The target is translation initiation factor 1A from Archaea.

Target sequence: MTTNFKKKKPKNFKKNKTFDPTQPIRLRLPRTGELLGVVDQRLGFGKTRVICSDKKIRVCRVPGKLRRSVSAYEGTFCIVKPWEVQSDEKGDVIYTYTRHQAALMQTKGYLKELES

Starting minibinder sequence: MHPLERQIAALKRETQRKSRRLERLRAALRARGRLSPETEQAFEDQAWAMFIYYTRRILRLRERLRAYYANQ

A model of the two together, with the target as the first chain:
Amino acid sequence: MTTNFKKKKPKNFKKNKTFDPTQPIRLRLPRTGELLGVVDQRLGFGKTRVICSDKKIRVCRVPGKLRRSVSAYEGTFCIVKPWEVQSDEKGDVIYTYTRHQAALMQTKGYLKELES
Amino acid sequence: MHPLERQIAALKRETQRKSRRLERLRAALRARGRLSPETEQAFEDQAWAMFIYYTRRILRLRERLRAYYANQ
């Protein structure tokens, strides 16, 4: 919707800053070749089962930086990049949404294609 | 608790134990400098196979449980 200009974040050596409700929330949306998905099972092995917006179910690799996000609960929303080989069955999780981001995605109707 | 719910929980626990054991073995070999590219690939192949095997079994149980509740 709104085109976000690039905002410089203050450097914060300690941690990510506390959420600032006056700062616009940037939503990462799927690009060409990417799909929305919902994590269906979290079992380990650095992998997760994702129900994707094209109605296909993929087993996806989860990079180490995202494993904490995916392991939070079943039902995490994410972006999947299907593999070029076995693209209907395998992919990579490349982004995960926080609860706040998912709520905003739901409000804006971006999660409708995952509804059954 | 429905027996299928107990079976699913037990299978998830078994899967997580197997996942931890596999990664512990891989880490032990890596720490000793004995994790060749071929052995690393074997661990990754095993991780894929085990994940798919257990996921499919859990999904079948979940489908049976869903059908049971749909008939309530």

All structures and binding outcomes here are computed predictions, and none has been measured.

## Mutant 1

Q: I'm tempted to drop the binder mutant Lys18→Gln/Leu22→Gln/Ala47→Arg from the panel. Would that mean missing a better binder?

A: No, drop it; predicted binding falls far below that of the starting design, our parent until a mutant beats it. In the parent, Leu22 and Ala47 rest against target Phe45 from helices 1 and 2 respectively, while Lys18 grazes it. The mutant cannot be placed reliably on the target. Polar side chains probably suit that ring poorly, though no one substitution can be blamed.

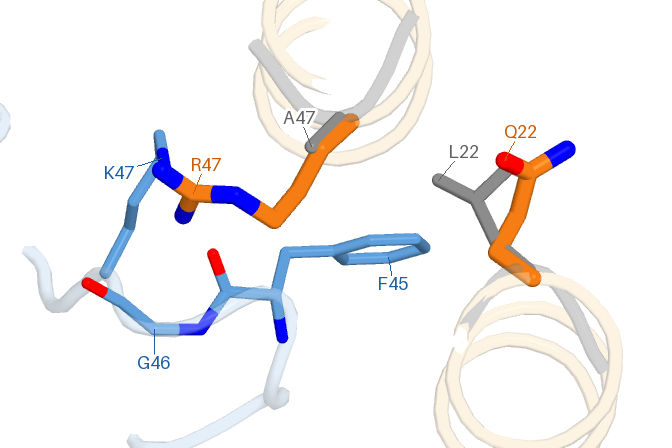
Ala47→Arg and Leu22→Gln on the parent's pose, with old side chains gray, new ones orange, and target Phe45, Gly46 and Lys47 blue. Throughout, dashed lines are the polar contacts of just the one model drawn; some don't hold up in repeat predictions, and the text doesn't count them.

## Mutant 2

Q: Would Met50→Leu outcompete the parent for the target?

A: Plausibly not; they look evenly matched in the prediction, so Met50 stays. Either side chain reaches from helix 2 to target Phe45, suggesting that both supply adequate hydrophobic surface. A new salt bridge between binder Glu23 and target Arg67 brings no evident net gain.

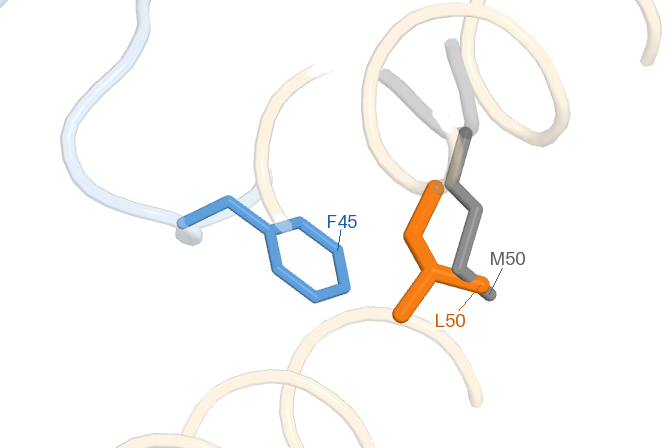
Met50→Leu beside target Phe45.

## Mutant 3

Q: Does Thr15→Tyr compromise recognition of the target?

A: Yes, predicted recognition is severely compromised. The parent's Thr15, on helix 1, nestles against target Leu43 and Phase45, whereas tyrosine yields no dependable model of the complex. Its ring may be too large for the space threonine fills.

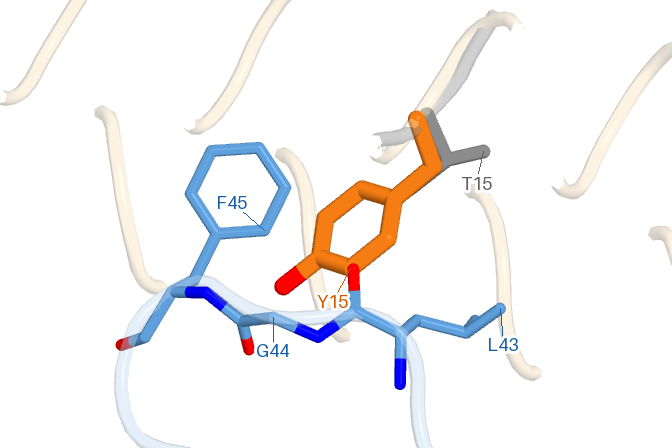
Thr15→Tyr on the parent's pose, with target Leu43, Gly44 and Phe45.

## Mutant 4

Q: Does Arg62→Met leave binding unchanged?

A: No, predicted binding goes down. From helix 2, binder Arg62 forms a salt bridge with target Asp40 and a hydrogen bond with target Gln41. Methionine only brushes Gln41. Losing those polar bonds apparently outweighs both a new contact between binder Thr55 and target Leu43 and any relief from the nearby positive charge of target Arg49.

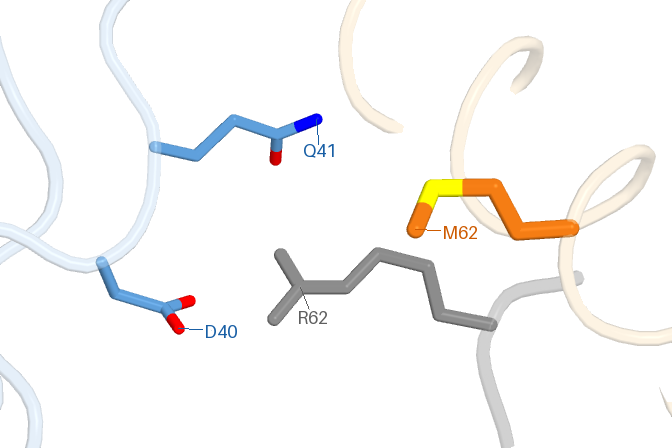
Arg62→Met with target Asp40 and Gln41.

## Mutant 5

Q: How does Lys12→Ala fare against the target compared with the parent?

A: It is predicted to fare worse. Binder Lys12, on helix 1, lies against target Leu43 and pairs its charge with target Glu74. Alanine keeps no lasting contact, and binder Arg62 also loses its hydrogen bond to target Gln41. This mutant alone cannot tell us whether the packing or the charge matters more.

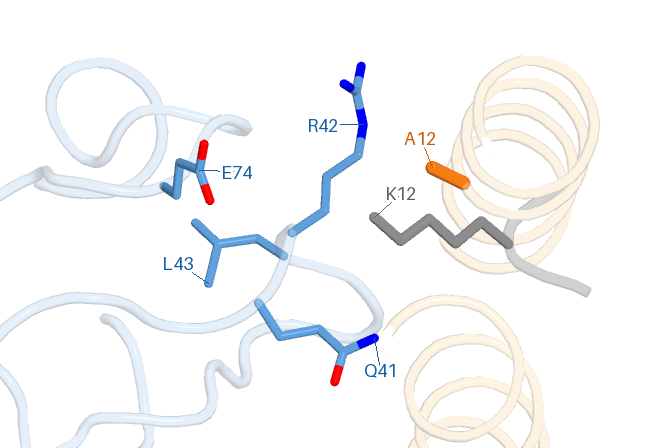
Lys12→Ala with target Gln41, Leu43 and Glu74.

## Mutant 6

Q: If I drop Met50→Arg/Thr55→Lys/Arg62→Gln from the panel, do I miss a better binder?

A: No; predicted binding declines steeply. Along the parent's helix 2, Met50 covers target Phe45, Thr55 skims target Gln41, Leu43 and Arg49, and Arg62 pairs with target Asp40. No trustworthy complex emerges for the mutant. A charge beside the aromatic ring, repulsion from target Arg49 and the missing salt bridge could each contribute.

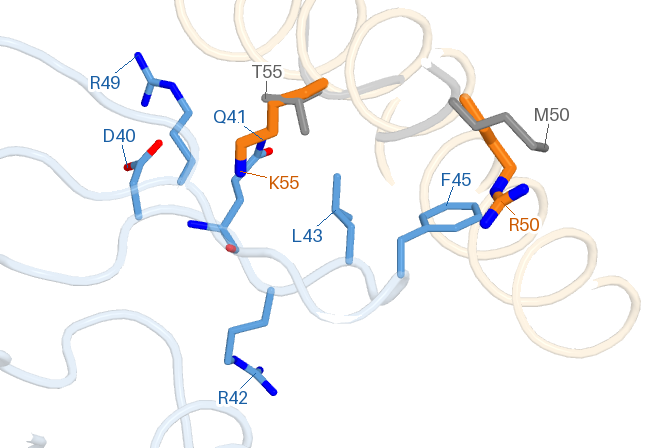
Thr55→Lys and Met50→Arg on the parent's pose, with target Gln41, Leu43, Phe45 and Arg49.

## Mutant 7

Q: Would Ser19→Tyr/Leu22→Phe/Arg62→Leu outcompete the parent?

A: No, it is expected to lose by a wide margin. Binder Ser19, on helix 1, fits against target Gly44 and Phe45 and hydrogen-bonds to the Phe45 backbone, with binder Leu22 also touching that residue. The mutant's placement is uncertain. Its larger rings may crowd this patch, and leucine cannot reproduce the polar bonds of binder Arg62, but these effects cannot be separated.

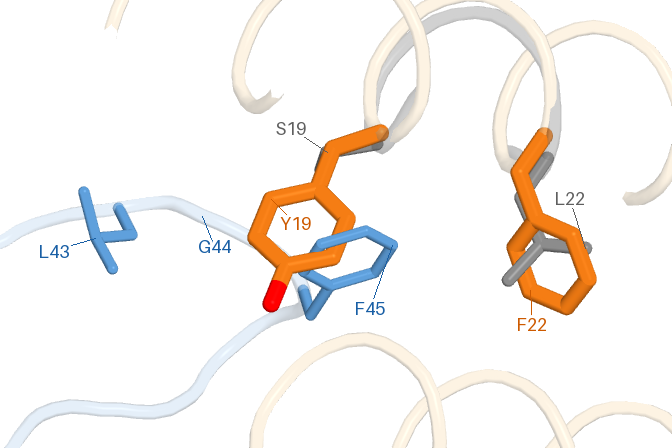
Ser19→Tyr and Leu22→Phe on the parent's pose, with target Leu43, Gly44 and Phe45.

## Mutant 8

Q: Does Glu44→Asp compromise recognition of the target?

A: Yes, modelled recognition suffers badly. Binder Glu44, on helix 2, makes a salt bridge with target Lys47, and the mutant finds no convincing bound position. Aspartate keeps the charge but is one carbon shorter, so reach may matter, although the contacts hardly explain so large a loss.

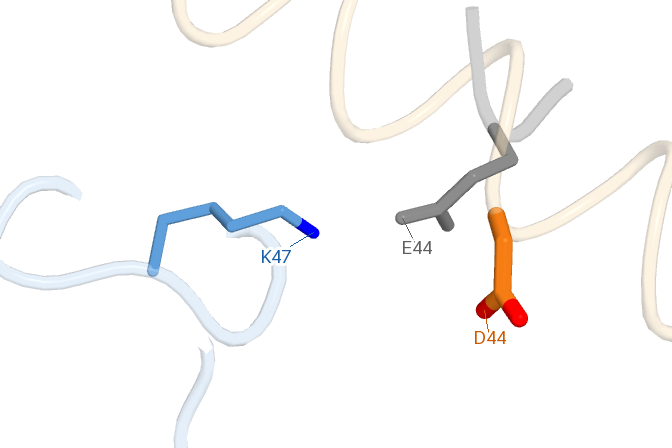
Glu44→Asp with target Lys47.

## Mutant 9

Q: Does Ser19→Glu leave binding unchanged?

A: No, computed binding drops sharply. Where the parent's serine sits close to target Gly44 and bonds to the backbone of target Phe45, glutamate leaves the complex unresolved. A longer, charged side chain is probably hard to accommodate so near the target's main chain.

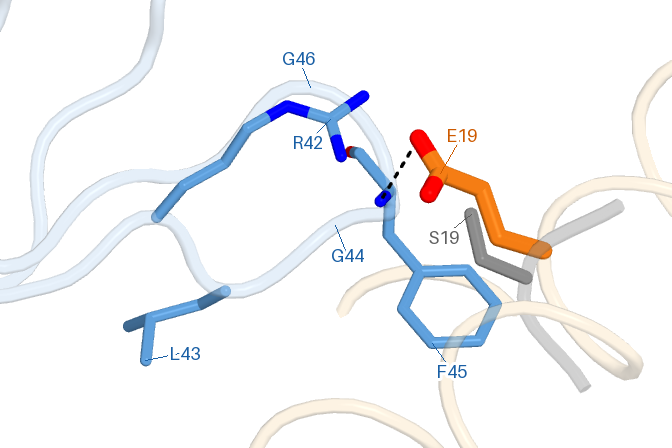
Ser19→Glu with the target stretch from Arg42 to Gly46.

## Mutant 10

Q: Briefly, how does Arg62→Phe fare compared with the parent?

A: It fares far worse in the prediction. Phenylalanine has no polar group to replace arginine's bonds to target Asp40 and Gln41, and no reliable arrangement is found. As with methionine, a nonpolar side chain seems ill suited here, though the contacts do not say why this loss is greater.

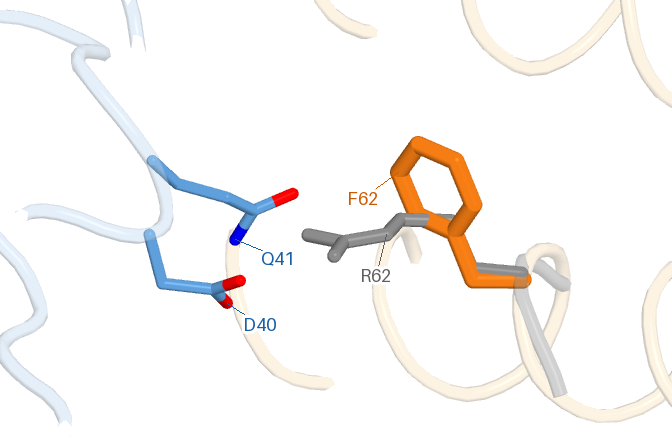
Arg62→Phe on the parent's pose, with target Asp40 and Gln41.

## Mutant 11

Q: Suppose I leave Lys12→Arg/Gln16→Leu/Trp48→Leu off the panel. Would I be missing a better binder?

A: No, leave it off; expected binding declines greatly. The parent's Trp48, on helix 2, spreads across target Lys47, Val59, Arg61, Trp83 and Lys90, a surface leucine could scarcely cover. That makes it the leading suspect, since arginine preserves the charge of binder Lys12, and binder Gln16 only grazes target Arg42 and Leu43. With the substitutions combined and no credible complex to inspect, this remains an inference.

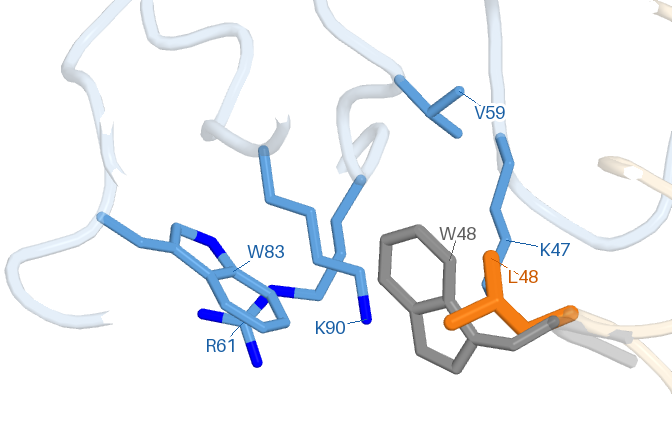
Trp48→Leu on the parent's pose, with target Lys47, Val59, Arg61, Trp83 and Lys90.

## Mutant 12

Q: Would Ser19→Val/Trp48→Lys/Phe51→Tyr outcompete the parent for the target?

A: No, the prediction is that it would lose. The parent's Phe51, on helix 2, lies among target Leu43, Phe45, Lys47, Thr48 and Val59, linking the patches held by binder Ser19 and Trp48. The mutant sits differently, and none of its new side chains holds a persistent contact. Losing serine's hydroxyl or tryptophan's broad ring could be responsible, as could the hydroxyl that tyrosine adds.

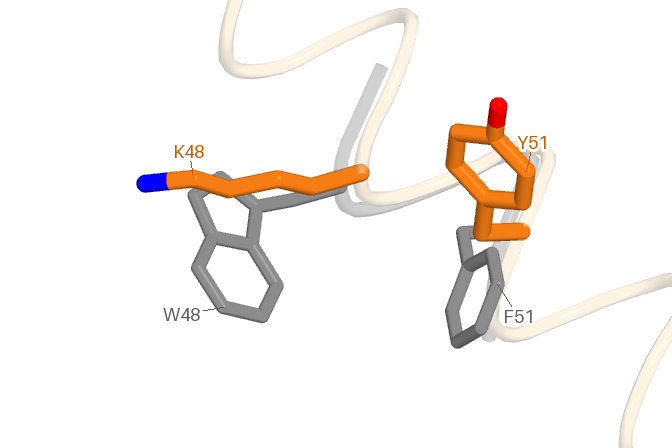
Phe51→Tyr and Trp48→Lys, with the parent laid onto the mutant's pose and no target residue near enough to draw.

## Mutant 13

Q: Does Leu59→Arg compromise recognition of the target?

A: Yes, recognition is predicted to be much poorer. Binder Leu59, on helix 2, leans on target Arg49. Arginine would bring like charges together there, which may be why the mutant has no well-defined place on the target.

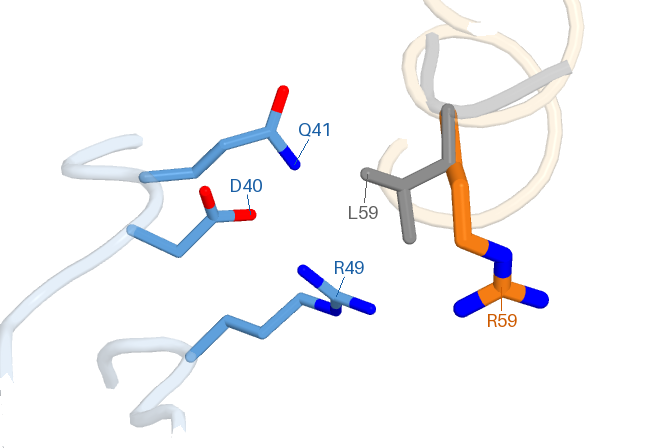
Leu59→Arg on the parent's pose, with target Asp40, Gln41 and Arg49.

## Mutant 14

Q: Does Ser19→Gly leave binding unchanged?

A: No, predicted binding goes down a long way. Glycine removes the side chain that meets target Gly44 and Phe45, and the complex can no longer be modelled with confidence. Glycine also tends to loosen helices, so lost contact and a less stable helix 1 are both plausible causes. Being small is evidently not enough here.

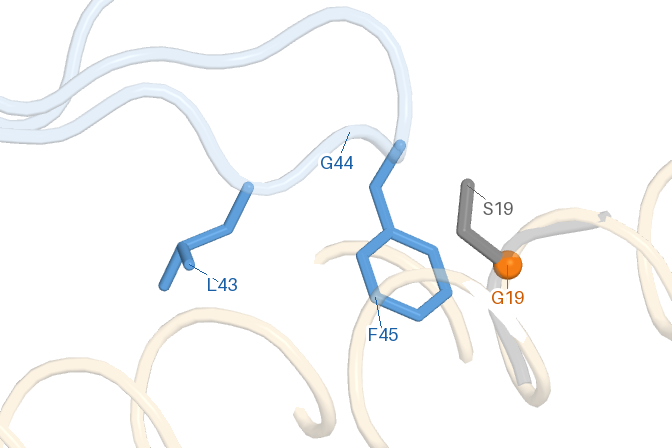
Ser19→Gly on the parent's pose, with target Leu43, Gly44 and Phe45.

## Mutant 15

Q: Could you say briefly how Lys12→Val fares compared with the parent?

A: It is predicted to fare about equally, so Lys12 stays. Valine gives up the salt bridge to target Glu74 but still presses against target Leu43. Alanine loses both and does worse, which suggests that nonpolar packing can sustain this binder position without the charge.

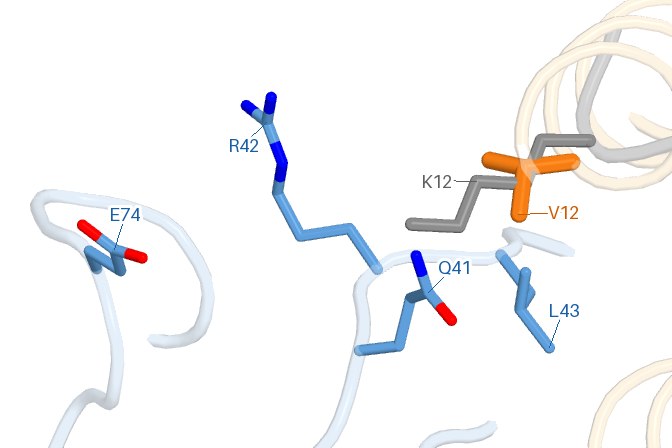
Lys12→Val with target Gln41, Leu43 and Glu74.

## Mutant 16

Q: Would dropping Trp48→Glu/Ile52→Trp/Arg62→Asn from the panel mean missing a better binder?

A: No, drop it; computed binding is far weaker. The mutant gives up the ring that covers target Val59 and Trp83, along with the charge that pairs with target Asp40, and its bound position is unclear. Either loss might be costly. The parent's Ile52 has no consistent target contact, and the effect of tryptophan there cannot be read separately.

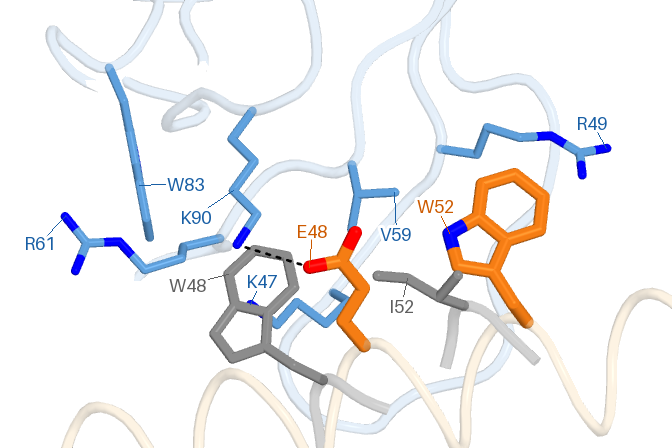
Trp48→Glu and Ile52→Trp with target Lys47, Arg49, Val59, Arg61, Trp83 and Lys90.

## Mutant 17

Q: Would Ile52→Leu outcompete the parent for the target?

A: Yes, the prediction suggests it would, and it becomes the new parent. Isoleucine at this helix 2 position makes no steady contact, while leucine just reaches target Val59. So light a touch does not fully explain the gain. Leucine branches farther from the backbone and generally suits helices better, which may also help.

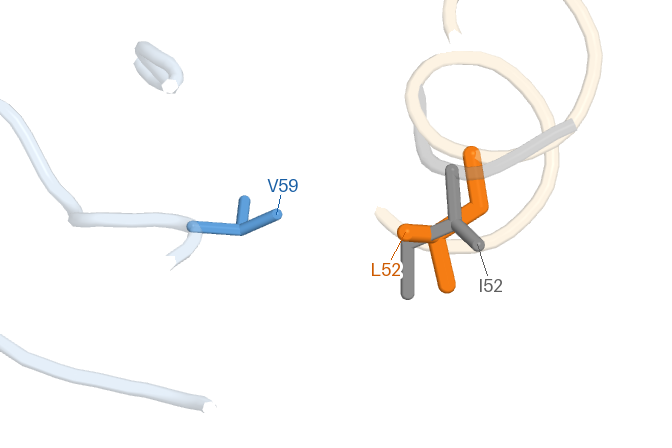
Ile52→Leu beside target Val59.

## Mutant 18

Q: With Leu52 carried forward, does Lys12→Glu/Gln16→Glu/Met50→Phe compromise recognition of the target?

A: Yes, predicted recognition is heavily compromised. Reversing the charge of binder Lys12 could turn its attraction to target Glu74 into repulsion. The mutant also adds an acid near target Arg42 and Leu43 and swaps flexible methionine for a rigid ring beside target Phase45. No dependable complex results, and the blame cannot be apportioned.

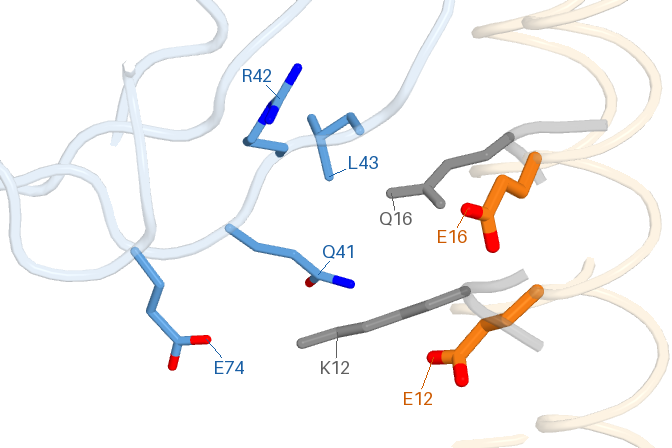
Lys12→Glu and Gln16→Glu with target Gln41, Arg42, Leu43 and Glu74.

## Mutant 19

Q: Does Ser19→Asn/Phe51→Asp/Arg62→Tyr leave binding unchanged?

A: No, predicted binding goes up greatly, and all three substitutions are carried forward with Leu52. The binder shifts on the target. Its Asn19 keeps serine's contact with target Gly44 but loses those with target Phe45. Binder Asp51 gives up phenylalanine's contacts with target Phe45 and Thr48, still meets target Leu43, Lys47 and Val59, and takes over the salt bridge to Lys47 from binder Glu44. Binder Tyr62 trades arginine's polar bonds for a hydrogen bond to target Asp40, while lying against that residue and target Ile51 and Ile57.

Elsewhere, binder Lys12 gains a salt bridge to target Asp40 and hydrogen bonds to the Asp40 backbone and to target Gln41, while binder Thr15 leaves target Leu43 and Phe45. Tyrosine may suit position 62 because it offers a polar group that methionine and phenylalanine lack, without a positive charge near target Arg49. None of these substitutions is tested alone, however, so the credit belongs to the set.

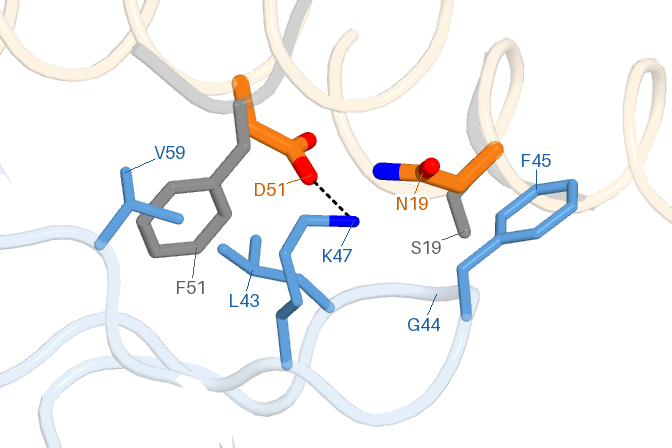
Phe51→Asp and Ser19→Asn, with the parent laid onto the mutant's pose, beside target Leu43, Gly44, Phe45, Lys47 and Val59.

## What the predictions favor

The best design overall is Ser19→Asn/Phe51→Asp/Ile52→Leu/Arg62→Tyr. It is predicted to bind far better than the starting design, and its interface is modelled with confidence.

Final sequence: MHPLERQIAALKRETQRKNRRLERLRAALRARGRLSPETEQAFEDQAWAMDLYYTRRILRLYERLRAYYANQ

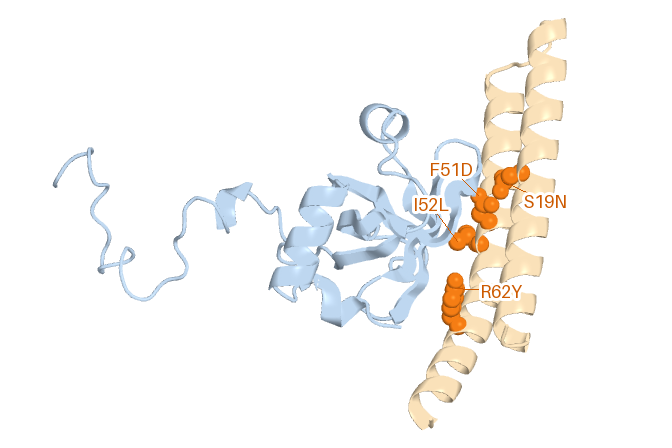
The whole final complex, with the target pale blue, the binder pale orange and side chains that differ from the start as orange spheres.

The predictions favor a binder that surrounds the target's loop residue Phe45 with nonpolar surface. In the final model, binder Leu22, Phe43 and Ala47 provide it, joined by Arg26 and by Glu23, which also hydrogen-bonds to the loop's backbone. Beside target Gly44, binder position 19 appears to prefer a compact, neutral, polar side chain: serine in the starting pose, or asparagine in the final combination.

Across the target's strands, they favor broad packing and complementary charges. Binder Trp48 spreads a large ring over the patch around target Val59 and Trp83, although it is never replaced on its own. Binder Leu52, the only substitution to help in isolation, ends up against target Val59, Glu89 and Lys90, and binder Leu59 against target Ile57. Target Lys47 seems to need an acid within reach, first binder Glu44 and finally Asp51. Binder Thr55 hydrogen-bonds to target Arg49, and binder Arg56 pairs with target Glu89.

Around target Asp40, the favored side chains can both pack and donate hydrogen bonds, as binder Lys12 and Tyr62 do, though valine serves about as well as Lys12 in the starting design.

At least in the starting pose, the predictions argue against a bulky ring at binder position 15, glycine or glutamate at 19, alanine at 12, a shortened acid at 44, a positive charge at 59 and a purely nonpolar side chain at 62. Those preferences deserve another look whenever the binder shifts, because its side chains can then meet different partners.